# Designing a minibinder for a putative restriction endonuclease domain

Target sequence: MNIQTPGIALRTADDFLAWNEGREGRREFVDGRIVEMMTGVSKNHNRVATNLLLLLGSRLDRHRYDIGTADYAVRTKAGVRYPDLYIEEKGTDGAALSTEAPILVAEILSPSSLAIDFGPKVTEYISIPSLRIYLVLSQDEPRAWIWNREENGFVGPDILFGINEQITLGAFDLRVPLADLYHDVA

Starting binder sequence: MRRRFNIYQNFSLEEILRKIEEAEEEAIRYIRRGDADDDRIIEDLIILIYYAISLYEFKEREERERR

Predicted starting complex, target first:
Amino acid sequence: MNIQTPGIALRTADDFLAWNEGREGRREFVDGRIVEMMTGVSKNHNRVATNLLLLLGSRLDRHRYDIGTADYAVRTKAGVRYPDLYIEEKGTDGAALSTEAPILVAEILSPSSLAIDFGPKVTEYISIPSLRIYLVLSQDEPRAWIWNREENGFVGPDILFGINEQITLGAFDLRVPLADLYHDVA
Amino acid sequence: MRRRFNIYQNFSLEEILRKIEEAEEEAIRYIRRGDADDDRIIEDLIILIYYAISLYEFKEREERERR
């Protein structure tokens, strides 16, 4: 396990991002603390992540939007997170290490994160002013939890189960059928 | 299957507590039936309760810090 370097105080997201650049392992920064993350995912987790990326990547206007994966940081009020996927308006700074303005964030459940993914992470992400959609996906069955921003803030969750359901991403005028997302998940 | 839970981010603490109570009562009804086909619905209600509690705590902390 990596230990915070002696003599370095990580007080801000900028401090963390500078410290974390180039270091081995995966970690997030939450309420002033480094949280070490597992580096491996299950095959089903990888399948869902891949299917989501391919579906969105083939349908989004890539001249207008950036799609990011788990290697790119999203800033939150509580610190820095690396969600499985995010979408934002296309940025101009290719050297940037994080975004403050995601429109969509998606997380794929792992067995070790259920309470966090449905509790503190939800409130953390939905507090980001630019965010319009927070999406949580099961890794092993066609099941999704969706929070949407409406006129007076976020509302949710909407819970979808079954291959005949589809996720509506109104901010992008897109639909994601669960059948397409889960076609190869065992 | 689609189920919509209408917990709004701007709900008062009282409204959030009412939603928690409603979800608890519904979950207990399914548990008492003892039908294995309801296990997923029970899980969804438990997940809703986790989110509602987290939202309550987040909003309570923000109100305290504004004082």

The target is a putative restriction endonuclease domain-containing protein from Hyphomicrobiales. The binder's first strand and following loop run along target residues 152 to 161. Its second helix lies across the target's sheet, near Arg143 and Trp147, and a helical stretch from Leu114 to Ser127. Residues numbered up to 67 below belong to the binder, and higher numbers to the target.

All structures and binding effects here are predicted by computer, and none is measured. Each variant is compared with the working design, the best so far.

## The strand and second helix

What happens with Arg4 to Met, Arg40 to Asn and Phe58 to His?

Prediction: The variant ranks far lower, and no reliable complex emerges. In the starting design, strand residue Arg4 forms a salt bridge with the target's Asp158. On the helix, Arg40 pairs with Glu141 and Phe58 rests on Thr123. Losing both positive charges may matter, but the effects cannot be separated.

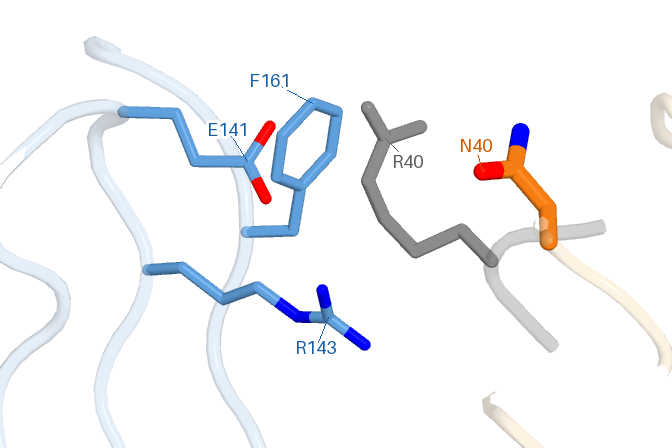
Arg40 to Asn, overlaid on the earlier pose near Glu141, Arg143 and Phe161, with the old side chain gray, the new one orange and target residues blue. In every panel, a dashed line is a polar contact in that particular model; the text counts only contacts that most of the models share.

What about Phe5 to Asn, Arg40 to Glu and Asp44 to Glu?

Prediction: Binding is greatly reduced in the model, again without a trustworthy pose. Loop residue Phe5 and helix residue Asp44 both lie against the target's Ile159, and Asp44 pairs with Arg143. Asn5 offers less nonpolar surface, and Glu40 could repel Glu141, though neither explanation is tested alone.

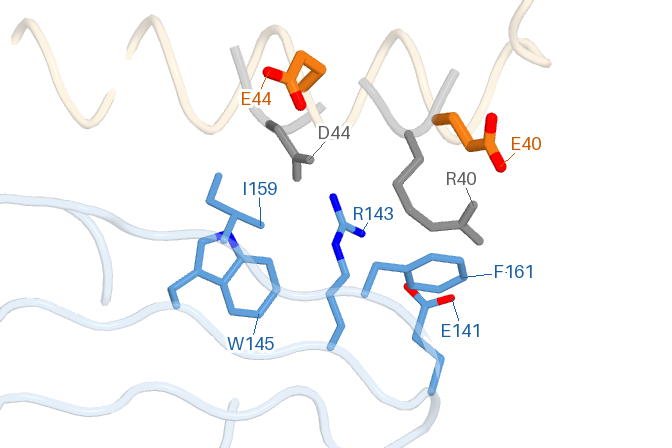
Arg40 to Glu and Asp44 to Glu, overlaid on the earlier pose near Glu141, Arg143 and Ile159.

How do Met1 to Gly, Gln9 to Thr and Ile47 to Val fare?

Prediction: The variant ranks higher and becomes the working design. Gly1 preserves the backbone hydrogen bonds to the target's Phe161 and Glu165. In the loop, Thr9 keeps the bonds to Phe154 but gives up Ile126 and Gly153. On the helix, Val47 holds Phe118 and leaves Trp145. These mostly lost contacts do not explain the gain, and no single change can take credit.

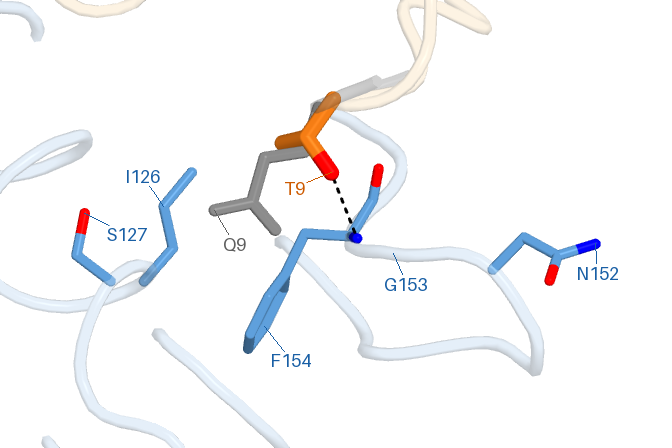
Gln9 to Thr, with the target's Ile126, Gly153 and Phe154.

## The loop and its neighbors

What does Asn6 to Pro do?

Prediction: Modelled binding is essentially unchanged, and Asn6 stays. Either residue only grazes the target's Val155 and Gly156, so this loop position seems to have little to lose.

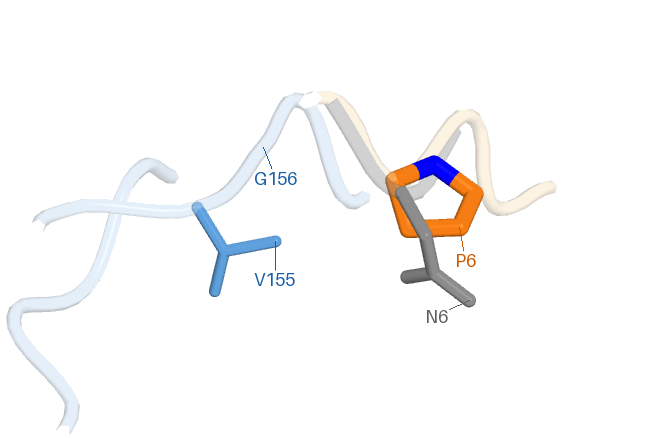
Asn6 to Pro, beside the target's Val155 and Gly156.

And Ile7 to Pro, one position along?

Prediction: Computed affinity decreases sharply. The backbone hydrogen bond between Ile7 and the target's Gly156 disappears, as does Phe5's packing on Pro157. Proline has no amide hydrogen and restricts backbone shape, either of which could disrupt this pairing.

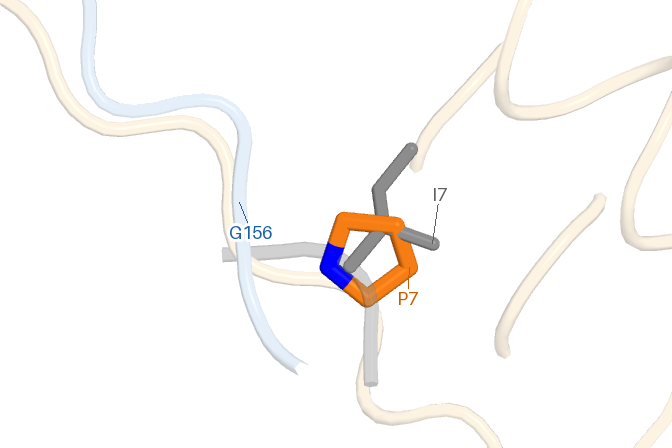
Ile7 to Pro, beside the target's Gly156.

What follows from Arg2 to His, Arg4 to Tyr and Tyr51 to Met?

Prediction: The variant ranks much lower. On the helix, Met51 keeps tyrosine's contacts with the target's Val122, Trp147 and Pro157. The strand, however, loses both original salt bridges to Asp158. His2 takes over Arg3's backbone bond to Ile159, Arg3 turns to Asp158, and positions 1 and 5 lose backbone bonds. The strand appears to slip out of register, a plausible cause of the drop.

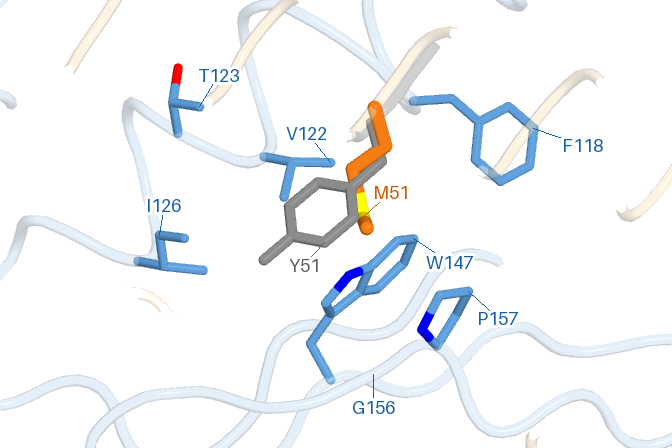
Tyr51 to Met, among the target's Val122, Trp147 and Pro157.

What is the effect of Thr9 to His?

Prediction: The predicted effect is negative. His9 reaches the target's Ile126 and keeps the backbone pairing with Phe154, but loses the side-chain hydrogen bond to that residue's backbone. Both Gln and Thr make this bond, so it may be worth more than the added packing.

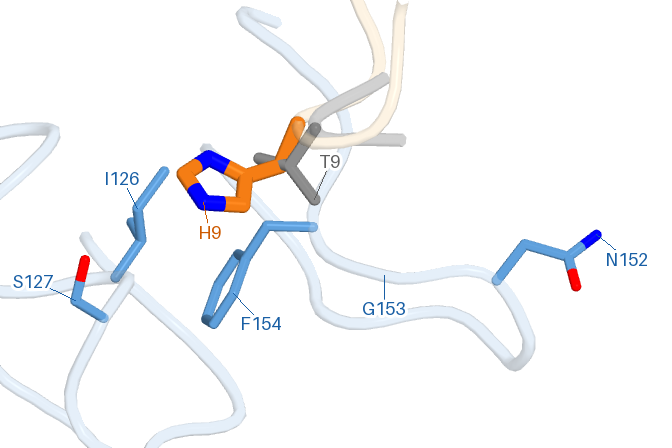
Thr9 to His, near the target's Ile126 and Phe154.

## Along the second helix

How does Ser54 to Ala compare?

Prediction: The ranking is about level, so Ser54 remains. Both small residues fit against the target's Gly119, and alanine also touches Pro120. The hydroxyl seems dispensable here.

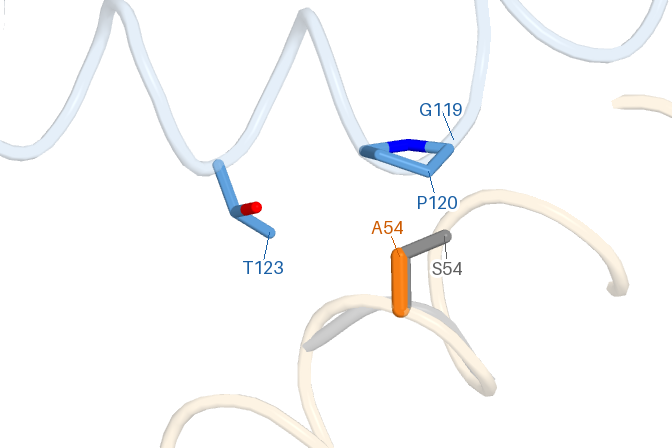
Ser54 to Ala, facing the target's Gly119, Pro120 and Thr123.

What happens with Glu62 to Gln?

Prediction: Computed affinity holds about steady, and the change is not kept. Glu62, near the helix's end, forms a salt bridge with the target's Lys77, whereas neutral Gln62 finds no lasting partner. Such peripheral pairs may add little because water competes for both charges.

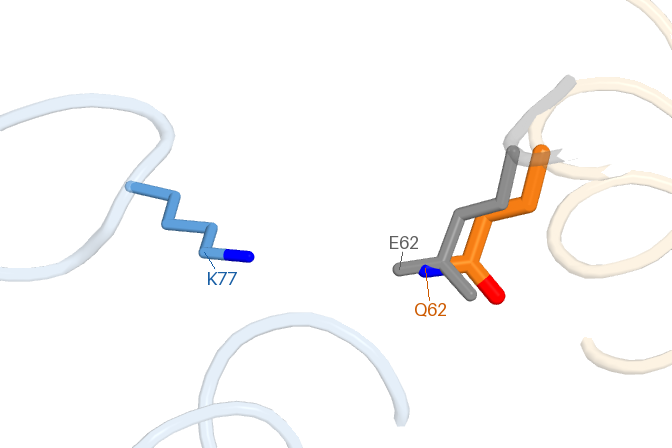
Glu62 to Gln, with the target's Lys77.

What about Tyr8 to Ile, Glu43 to Lys and Leu55 to Gln?

Prediction: Predicted binding is much reduced. Loop residue Ile8 keeps the target's Val155 and adds Asn152, while Gln55 swaps packing on Thr123 for a hydrogen bond. Lys43 loses the salt bridge to Arg143, and Arg40's bond to that residue also goes. Reversing a charge near Arg143 is a plausible cause, but it is not isolated.

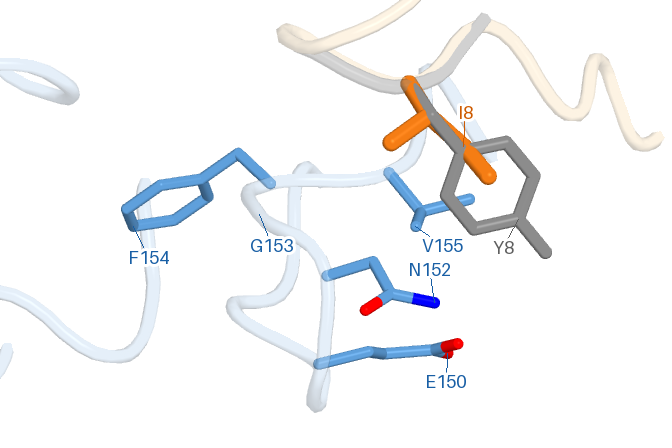
Tyr8 to Ile, near the target's Asn152 and Val155.

How does Tyr51 to Trp fare?

Prediction: This variant ranks far lower and cannot be placed on the target with confidence. Tyr51 sits among the target's Val122, Trp147 and Pro157, where helix meets sheet. Methionine can occupy that space, but tryptophan's rigid double ring is probably too bulky.

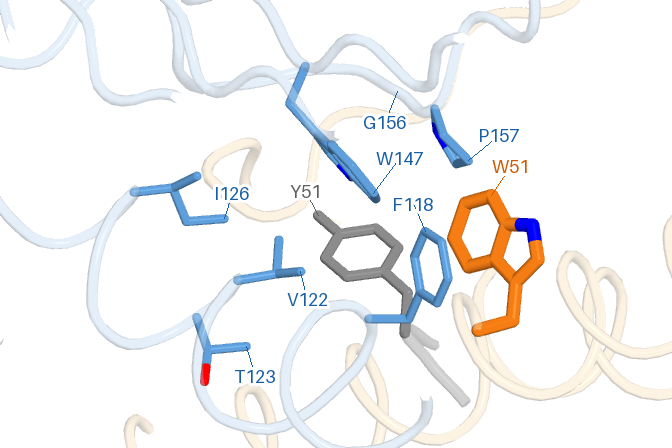
Tyr51 to Trp, overlaid on the earlier pose among Val122, Trp147 and Pro157.

What does Arg40 to Asn do by itself?

Prediction: Modelled binding is about unchanged, and Arg40 stays. Asn40 loses the hydrogen bond to the target's Arg143 and the packing on Phe161, which Arg3 picks up. Glu43's salt bridge to Arg143 vanishes too, so that pair seems inessential. The first variant's drop therefore probably involves its other changes, although its background differs.

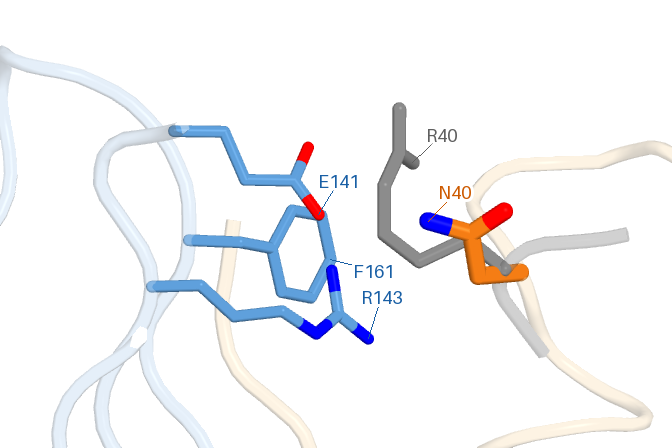
Arg40 to Asn, near the target's Glu141, Arg143 and Phe161.

## Across the interface

What is the effect of Arg2 to Trp?

Prediction: Expected affinity decreases steeply. Arg2 pairs with the target's Asp158 and lies along Leu160, whereas Trp2 merely brushes Ile159. Arg4 loses its salt bridge as well. Together with the His2 variant, this suggests that Arg2 helps align the strand.

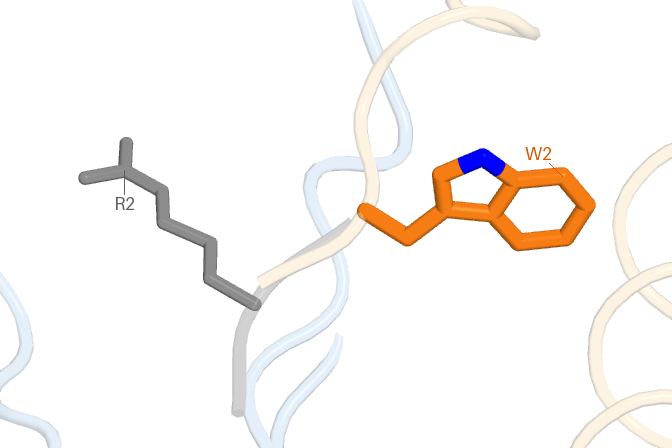
Arg2 to Trp, with the earlier binder overlaid on the new pose and no target residue near enough to draw.

And Tyr50 to Asn?

Prediction: The variant ranks about the same and is set aside. Helix residue Tyr50 leans on the target's Ala115, while Asn50 only skims Gly119. Ser54 gains hydrogen bonds to Gly119 and Thr123, which might offset the lost packing.

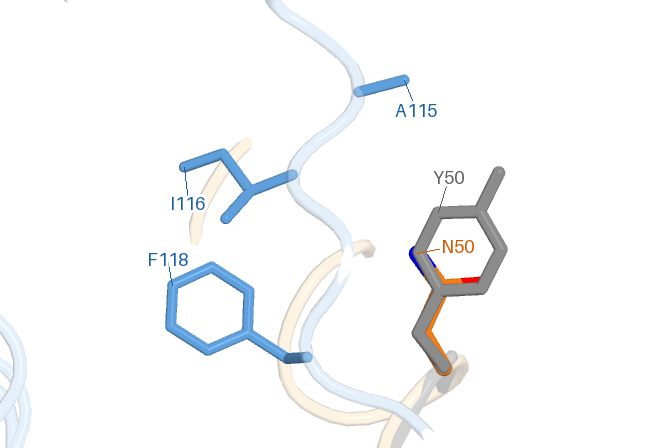
Tyr50 to Asn, near the target's Ala115 and Phe118.

What follows from Asn6 to Pro, Tyr8 to Lys and Phe58 to Val?

Prediction: The predicted effect is strongly negative, with no dependable pose. Pro6 is tolerated alone, which points toward the other changes or the combination. These remove the rings that rest on the target's Val155 (Tyr8) and Thr123 (Phe58).

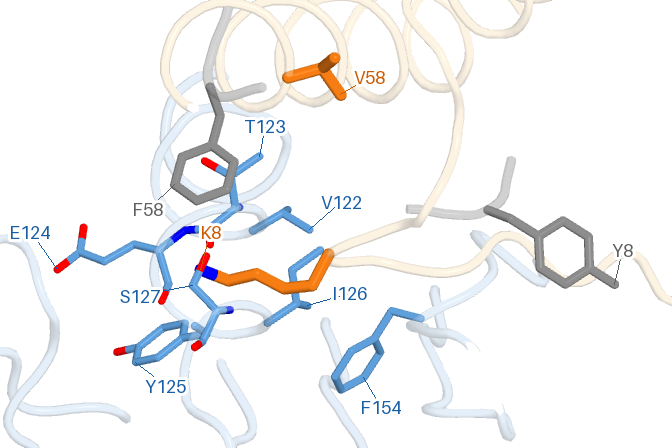
Tyr8 to Lys and Phe58 to Val, overlaid on the earlier pose near Thr123, Ile126 and Phe154.

How does Leu45 to Tyr compare?

Prediction: Predicted binding is improved, and this becomes the working design. Neither residue at this helix position makes a stable target contact. Elsewhere, Tyr50 gains the target's Leu114, Tyr51 gains Thr123 and Ser54 bonds to Gly119, while Phe58 leaves Thr123. The effect is presumably indirect, perhaps through how the helix is seated.

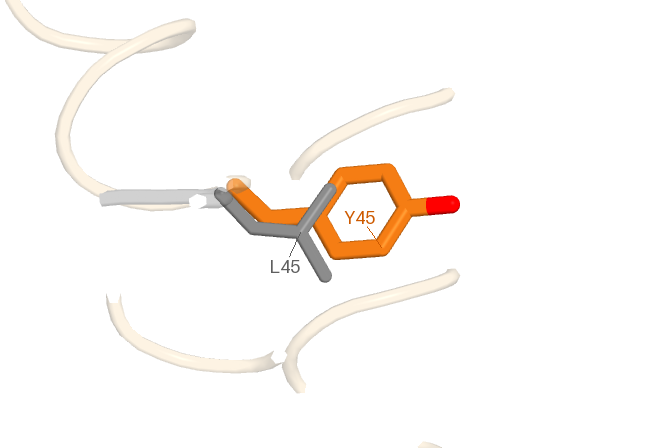
Leu45 to Tyr, with no target residue near enough to draw.

What about Gly1 to Tyr, Tyr8 to Ile and Ser54 to His?

Prediction: The variant ranks lower. Tyr1 keeps the backbone bonds and adds packing on the target's Phe161, and Ile8 adds Asn152. His54 loses serine's hydrogen bonds to Gly119 and Thr123, while Tyr50 and Tyr51 lose Leu114 and Thr123, respectively. Since alanine is tolerated at 54, histidine's bulk is a plausible problem, though the other changes may contribute.

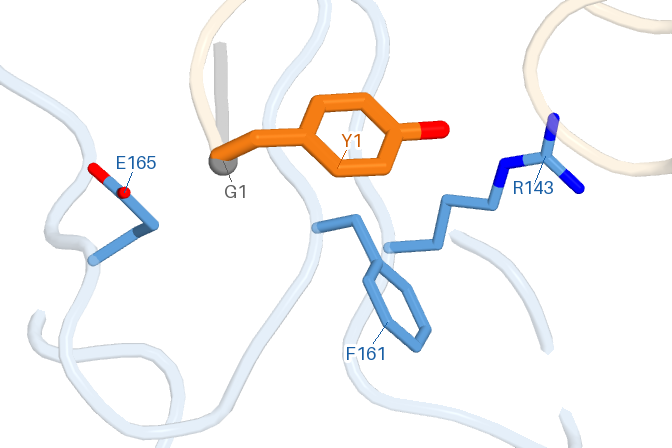
Gly1 to Tyr, near the target's Arg143, Phe161 and Glu165.

## The resulting interface

The best design carries Met1 to Gly, Gln9 to Thr, Ile47 to Val and Leu45 to Tyr. It ranks far higher than the start, with a confidently predicted interface.

Final binder sequence: GRRRFNIYTNFSLEEILRKIEEAEEEAIRYIRRGDADDDRIIEDYIVLIYYAISLYEFKEREERERR

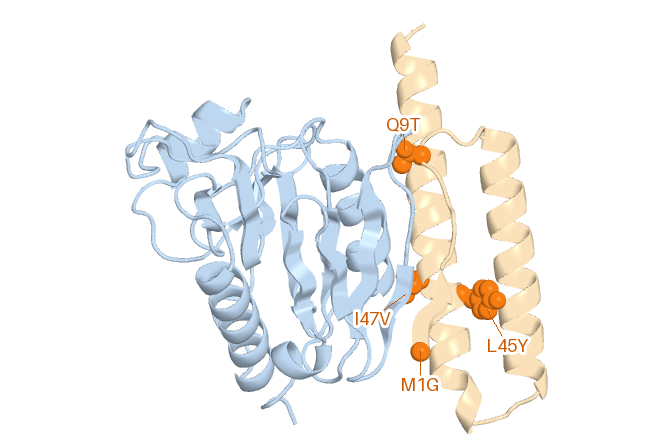
The final complex, with the target pale blue, the binder pale orange and changed side chains as orange spheres.

The predictions favor a binder whose backbone pairs with the target from Phe154 to Phe161, through positions 1, 3, 5, 7 and 9. They favor arginine at 2 beside Asp158, probably also at 4, and a side chain at 9, such as threonine, that can bond to the Phe154 backbone.

On the helix, the favored design has Val47 against the target's Phe118, Tyr51 between Val122 and Trp147, a small residue at 54, and Tyr45 in an apparently supporting role. Acidic residues at 43 and 44 face Arg143, and aromatic ones at 5, 8 and 58 supply packing, although these five are tested only in combinations. Positions 6, 40, 50 and 62 each tolerate a substitution.

The predictions argue most clearly against proline at 7 and tryptophan at 2 or 51, and less strongly against histidine at 9.